# Tuning a minibinder against a cyanobacterial actin-like protein

The target is an actin-like protein N-terminal domain-containing protein from Cyanophyceae, and the sequence may cover just one domain.

Target sequence: MYQLRNSCNFGGNNARQTRVNLKVSLVVPEGVGSYAYCVSATPEPFIDKTASAIAIDLGTSTIIPTVFSIGGSIIHRKVLEIGGCIDLLDSIASDSELIQFLGSGKAGSVETIRQGIESREFKYGTRTFDFRPIYLRHLKPWLADRLRLALKEVEEWRDSAQSFVCWGGGAELPGVAKMLSTQGITAVPEGCWANAIGLQRMSEGRLHRGK

Starting binder, 94 residues: MLRVYISRPPGASPAAVERAIRRTEAAAERRGREPRVRPLGKHIEIEIDVPDAEGRLALAQRIARRLARENVFVAFDDADADDDDVGGYWFVDN

This is the structural model for those sequences.
């Protein structure tokens, strides 16, 4: 059965004490809470509860497609063998144009990139360099690979599903909602900060290793 | 500008990516275009300057067919499409 703890365990504050072996009422499969939000959202639900649905979780470390039956039971769920949002940050940090701008011959700082993305300003630290074009150039192929794998994993159910949604911190990345909409997938705002916290903590670990 | 992104699926050999690059380059050269190949993270990016949108789409479709049986991920971006934030974007099931 599901625990509240998730893949942001290394830096996640939710993996241990916040699990709390919560009251029995909180033992649910992973993703069921997001499904429940999607069917009850106002003014319009993100998932039509009268039909099956496909959800893609764009997480910090993982990408997880899930198929939900009518009524919200999980029919199929798979953690894909591909990295999540941290792989995007890594690819930006190692971009040759960024490295050339920085002049150090070394990869950029993942945490600095994350902060620029989170702020929506795309400034690299205190410098005036705008890395939004580099971000978009890496984002597009990163998302394409993940969508291809996720949609292939659930291809048996694609024709019967009436709702296609994406959640997780990756769904909140700038530009992703628009890219997803061109593929018939609705990006769902997730109220929890789990993905952002995980990206920040993984970035902090990588910065220490990269010193 | 047509951008072609090639990457290696889990378990695929690097040789498949090398073949995919060569076939993409050949498709561009048959139309008199000089492809520019560069790494982009875990992808290879191939830029092909094709001035008209119909030509970019036709070339992308031809490349997709030539790569359909290769064990590679292939995606396309029409970098000249009029789009506020993200440009034109496709991906191809193969």
């Amino acid at each position: 059965m599901y625990q509240l703890r998730n893949s942001c365990n290394f830096g996640g504050n939710n993996a241990r004490q916040t699990r709390v072996n919560l009251k029995v009422s909180l033992v649910v499969p992973e993703g069921v809470g997001s499904y429940a939000y999607c069917v009850s959202a106002t003014p319009e639900p993100f998932i039509d509860k009268t039909a099956s649905a496909i959800a893609i979780d764009l997480g910090t470390s993982t990408i997880i497609p899930t198929v939900f039956s009518i009524g919200g039971s999980i029919i199929h769920r798979k953690v894909l063998e591909i990295g999540g949002c941290i792989d995007l940050l890594d690819s930006i940090a190692s971009d040759s144009e960024l490295i050339q701008f920085l002049g150090s011959g070394k990869a950029g700082s993942v945490e600095t990139i994350r902060q620029g993305i989170e702020s929506r300003e795309f400034k690299y630290g205190t410098r005036t360099f705008d890395f939004r074009p580099i971000y978009l150039r890496h984002l597009k192929p990163w998302l394409a690979d993940r969508l291809r794998l996720a949609l292939k994993e659930v291809e048996e159910w694609r024709d019967s599903a009436q709702s296609f949604v994406c959640w997780g911190g990756g769904a909140e990345l700038p530009g992703v909602a628009k890219m997803l909409s061109t593929q018939g997938i609705t990006a769902v705002p997730e109220g929890c900060w789990a993905n952002a916290i995980g990206l920040q903590r993984m970035s902090e670990g990588r910065l220490h290793r990269g010193k | 500008m047509l951008r072609v992104y090639i990457s290696r699926p889990p378990g695929a050999s690097p040789a498949a990516v090398e073949r995919a690059i060569r076939r993409t380059e050949a498709a561009a050269e048959r139309r008199g275009r000089e492809p520019r190949v560069r790494p982009l993270g875990k992808h290879i990016e191939i830029e092909i300057d094709v001035p008209d949108a119909e030509g970019r789409l036709a070339l992308a479709q031809r490349i997709a067919r030539r790569l359909a049986r290769e064990n590679v991920f292939v995606a396309f971006d029409d970098a000249d499409a009029d789009d506020d934030d993200v440009g034109g974007y496709w991906f191809v099931d193969n």

The binder lays its β-strands across a mostly helical surface, chiefly the target's stretch from Arg137 to Leu149, with further contacts around Lys178 and Gln183. All structures and binding changes here come from computational prediction, not from laboratory measurement. Each trial makes a substitution in the current lead, initially the starting design.

## Trial 1: Y89Q

Binder Tyr89, on strand 5, packs against the target's Lys140, Ala144 and Met179 and hydrogen-bonds to the Lys140 backbone. With Y89Q, predicted affinity declines from that of the current lead. Glutamine only grazes target Ala144, Met179 and Gln183, and binder Val86 loses target Lys178. A flexible amide probably cannot replace the ring's broad packing surface.

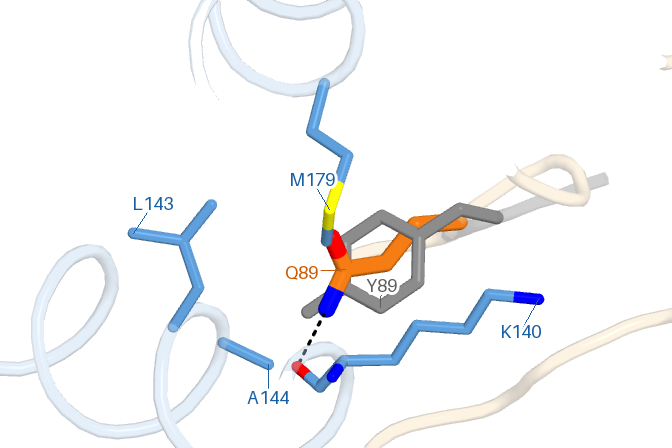
Y89Q beside target Lys140, Ala144 and Met179, with the old side chain gray, the new one orange and target residues blue. The close-ups each come from a single predicted structure, whose polar contacts are dashed; only those that persist from model to model count as bonds in the text.

## Trial 2: R3K

Binder Arg3, on strand 1, lies close to the like-charged target Arg137. Here R3K lowers predicted binding. Lysine makes no steady contact, and the salt bridges from binder Lys42 to target Asp87 and binder Glu47 to target Arg137 disappear. Despite the apparent repulsion, arginine may help organize the nearby charges.

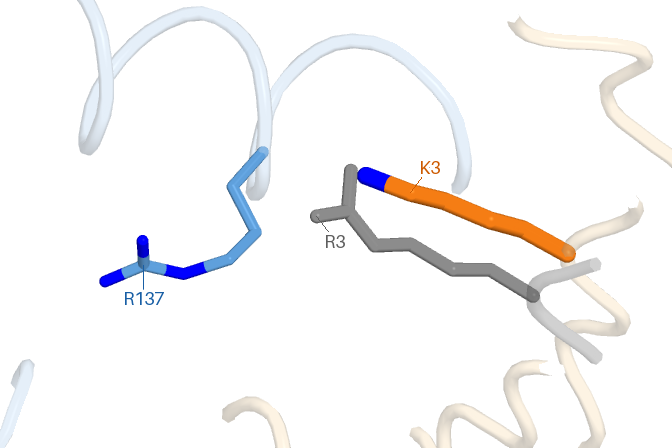
R3K with target Arg137.

## Trial 3: E45W

Binder Glu45, on strand 3, forms a salt bridge with target Arg137. The computed verdict on E45W is an impaired binder. Tryptophan packs against Arg137 but cannot balance its charge, and binder Glu47 loses its bridge too. Packing seems a poor trade for ion pairing here.

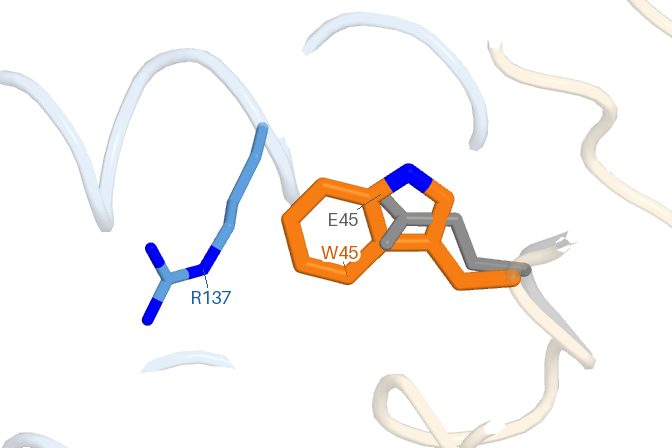
E45W with target Arg137.

## Trial 4: L40N

Binder Leu40, on strand 2, rests against target Arg137 and His138. L40N leaves the modelled hold on the target looser. Asparagine hydrogen-bonds instead to target Asp95 and the Ser96 backbone, neighboring contacts shift, and binder Glu47 loses its salt bridge. The new polar bonds apparently do not repay the lost packing.

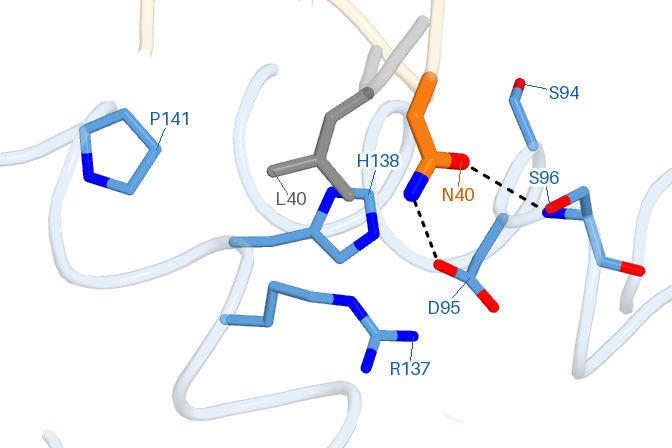
L40N among target Asp95, Ser96, Arg137 and His138.

## Trial 5: F91Q

Binder Phe91, on strand 5, packs against target Leu147, Arg148 and Gln183. The F91Q variant is expected to bind less tightly than the current lead. Glutamine finds no lasting contact, suggesting that this patch needs a large nonpolar surface to cover it.

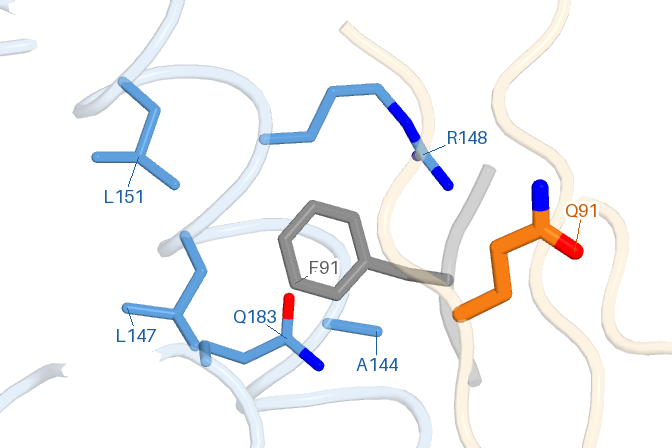
F91Q near target Leu147, Arg148 and Gln183.

## Trial 6: Y5R

Binder Tyr5, on strand 1, sits against target Pro141. Predicted affinity falls steeply with Y5R. The variant cannot be placed on the target with confidence, so its contacts offer no explanation. Plausibly, it suffers from losing a ring against proline while adding positive charge near target Arg137 and Lys140.

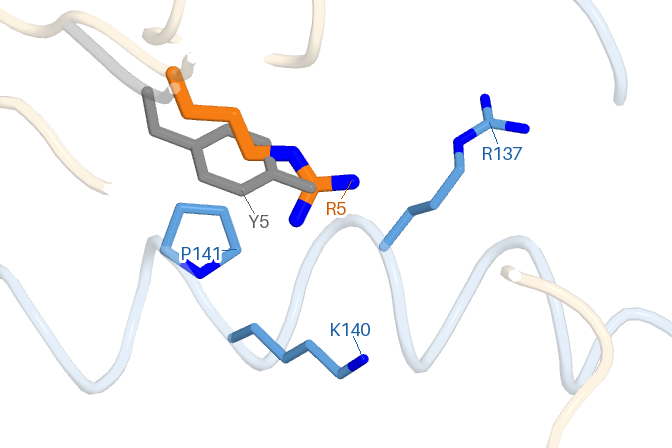
Y5R with target Arg137, Lys140 and Pro141.

## Trial 7: F91W

Binder Phe91, which covers target Leu147, Arg148 and Gln183, now becomes tryptophan. Here F91W keeps predicted binding about steady, and the lead is unchanged. The larger ring keeps those partners and also touches target Ala144. Together with F91Q, this suggests that an aromatic face matters but extra size adds little.

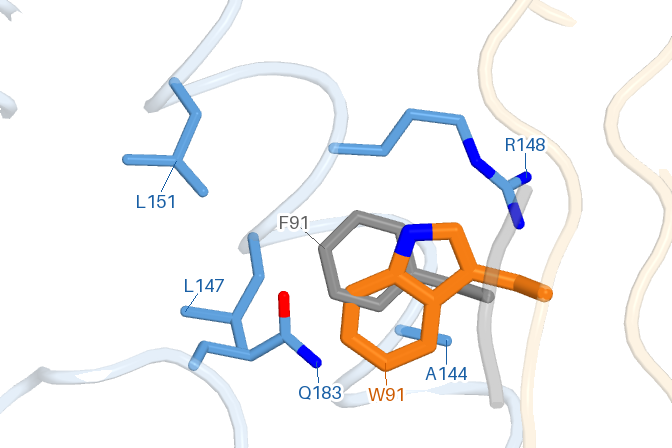
F91W beside target Ala144, Leu147, Arg148 and Gln183.

## Trial 8: D77Q

Binder Asp77, on strand 4, packs against target Lys140 and forms a salt bridge with it. D77Q is predicted to be a severely impaired binder. The neutral glutamine only brushes the lysine, so the lost charge pairing is the likely cause.

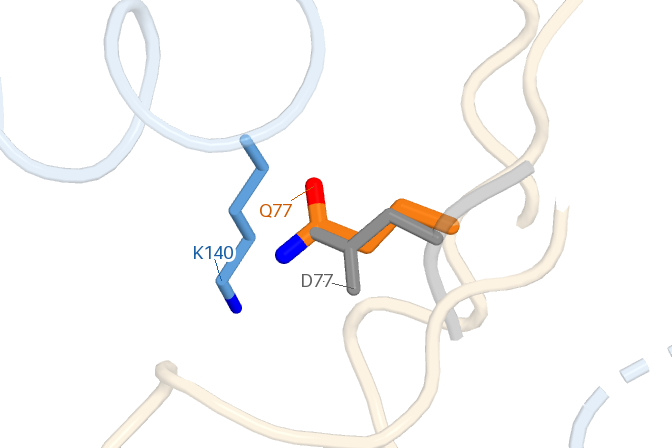
D77Q with target Lys140.

## Trial 9: Y89F

Binder Tyr89 packs against target Lys140, Ala144 and Met179, and its hydroxyl bonds to the Lys140 backbone. Y89F tightens the modelled hold on the target and becomes the current lead. Phenylalanine gives up the hydrogen bond, keeps the packing and adds target Pro141. Without the hydroxyl, the ring may settle better into this largely nonpolar site.

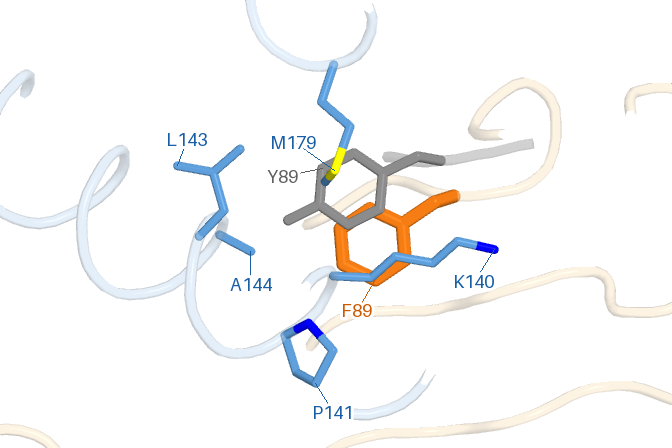
Y89F among target Lys140, Pro141, Ala144 and Met179.

## Trial 10: L40T

Binder Leu40, against target Arg137 and His138, is changed to threonine. The L40T variant should, by prediction, bind less tightly than the current lead. Threonine makes only glancing contact with target Asp95 and His138. Binder His43 lets go of target Asp145, and binder Glu47 again loses its bridge. As with asparagine, a smaller, more polar side chain seems unable to seat this region.

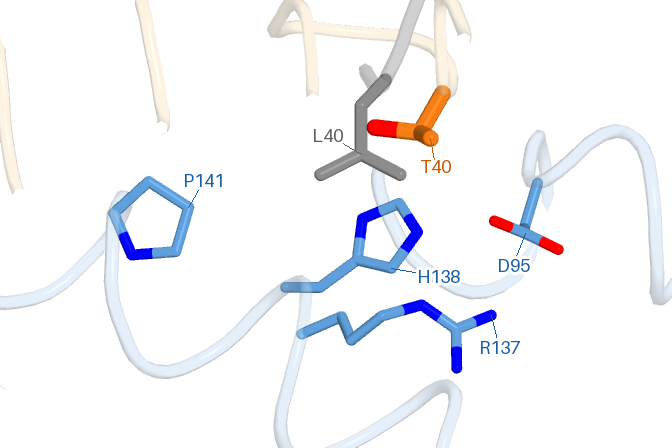
L40T near target Asp95, Arg137 and His138.

## Trial 11: F73N

Binder Phe73, on strand 4, lies across target Asp145, Arg148 and Leu149. F73N brings a decline in computed affinity. Asparagine hydrogen-bonds to Asp145 and Arg148 but no longer reaches Leu149. Binder Val74 also loses its backbone bond to Arg148, and binder Phe89 slips off target Pro141. The ring probably supports neighboring contacts as well as its own.

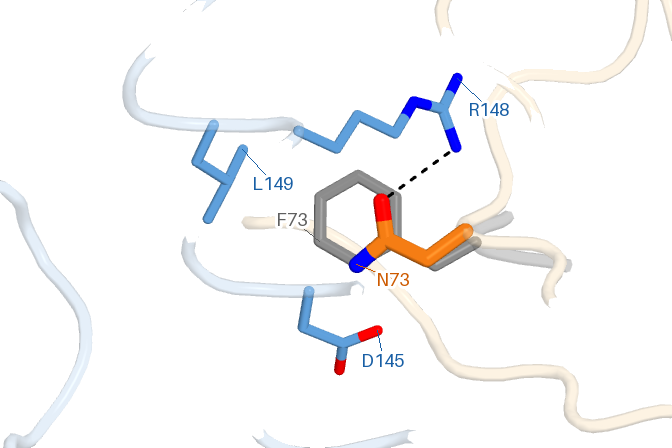
F73N with target Asp145, Arg148 and Leu149.

## Trial 12: D85E

In the current lead, binder loop residue Asp85 makes a backbone hydrogen bond with target Lys140 and a salt bridge with target Lys178, against which it also packs. Here D85E weakens predicted binding. Glutamate merely skims target Leu136, Gly175 and Lys178. Binder Trp90 gains packing, but Phe89 loses target Lys140 and Pro141. The charge is unchanged, so the extra length probably disturbs the loop's fit.

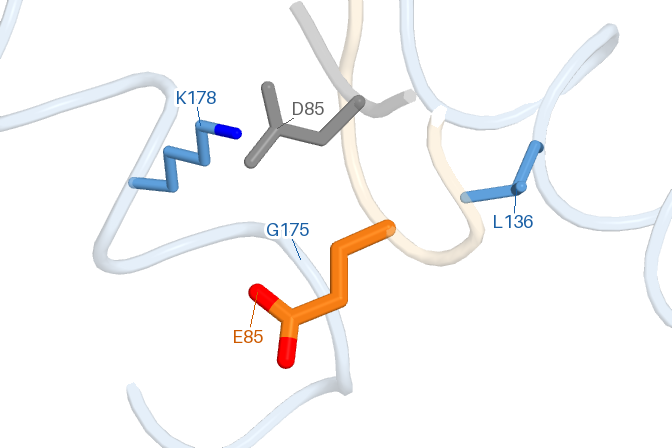
D85E near target Leu136, Gly175 and Lys178.

## Trial 13: F89A

Binder Phe89 packs against target Lys140, Pro141, Ala144 and Met179. The prediction marks F89A as a poorer binder than the current lead. Alanine keeps no steady contact, presumably because a methyl group is too short to reach these residues.

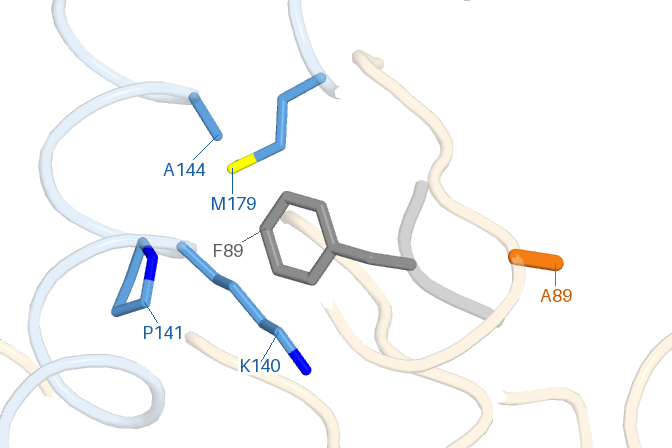
F89A with target Lys140, Pro141, Ala144 and Met179.

## Trial 14: L57E

Binder Leu57, on helix 2, has no steady contact with the target. L57E leaves the predicted hold tighter and is carried forward with Y89F. Glutamate makes no steady contact either, so the contacts do not explain the gain. An effect on the binder's fold or overall charge is possible but untested.

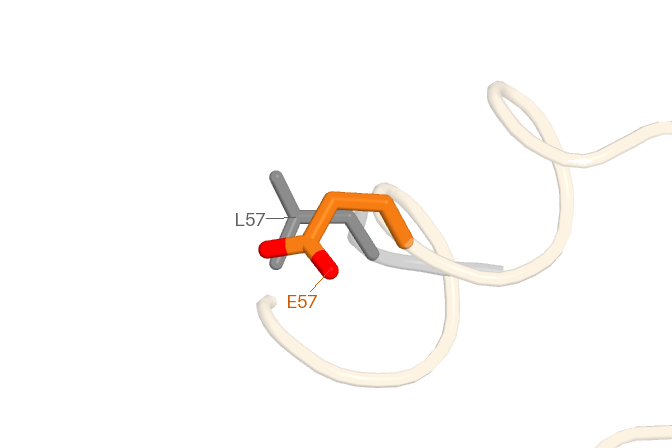
L57E, with no target residue close enough to be drawn.

## Trial 15: F89M

Binder Phe89, against target Lys140, Pro141, Ala144 and Met179, is replaced by methionine. The F89M variant is expected to bind less tightly than the current lead. Methionine retains most of those partners but misses Ala144. Hydrophobicity alone seems insufficient, and a flat, rigid ring probably fills the site better.

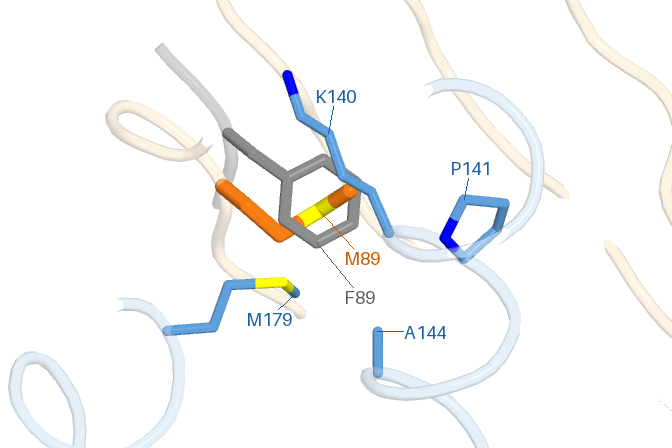
F89M among target Lys140, Pro141, Ala144 and Met179.

## Trial 16: D93N

Binder Asp93, in the C-terminal loop, forms a salt bridge with target Arg158. With D93N, predicted affinity stays about level, and the lead keeps aspartate. Asparagine hydrogen-bonds to target Gln183 instead. Either the new bond compensates or this terminal bridge contributes little.

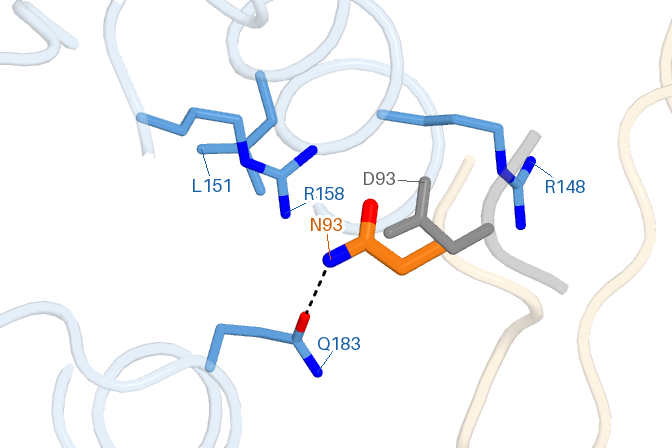
D93N near target Arg158 and Gln183.

## The final design

The best design carries L57E/Y89F. It has a confidently modelled interface and is predicted to bind far better than the starting design.

Final sequence: MLRVYISRPPGASPAAVERAIRRTEAAAERRGREPRVRPLGKHIEIEIDVPDAEGREALAQRIARRLARENVFVAFDDADADDDDVGGFWFVDN

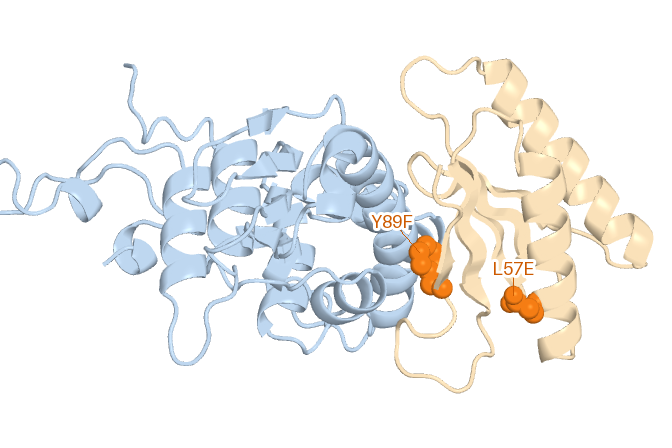
The whole final complex, with the target pale blue, the binder pale orange and the side chains that differ from the start as orange spheres.

## What this target wants from a binder

The predictions favor aromatic rings along the target's central helical stretch. Binder position 89 does best with phenylalanine, against target Lys140, Pro141, Ala144 and Met179. Position 91 accepts phenylalanine or tryptophan over target Leu147 and Arg148. Binder Phe73 is favored beside target Leu149, Tyr5 against target Pro141, and the nonpolar Leu40 against target Arg137 and His138.

Around this packing, the predictions favor acidic side chains facing the target's basic ones: binder Asp77 at Lys140, Glu45 at Arg137, and the short Asp85 in the loop by Lys140 and Lys178. Arginine is preferred to lysine at binder position 3, and glutamate to leucine at position 57, away from the interface. Position 93 tolerates losing its charge.

The predictions argue most strongly against neutralizing binder Asp77 or putting arginine at position 5. They also disfavor trading packing side chains for small or polar ones, even when the replacement makes new hydrogen bonds.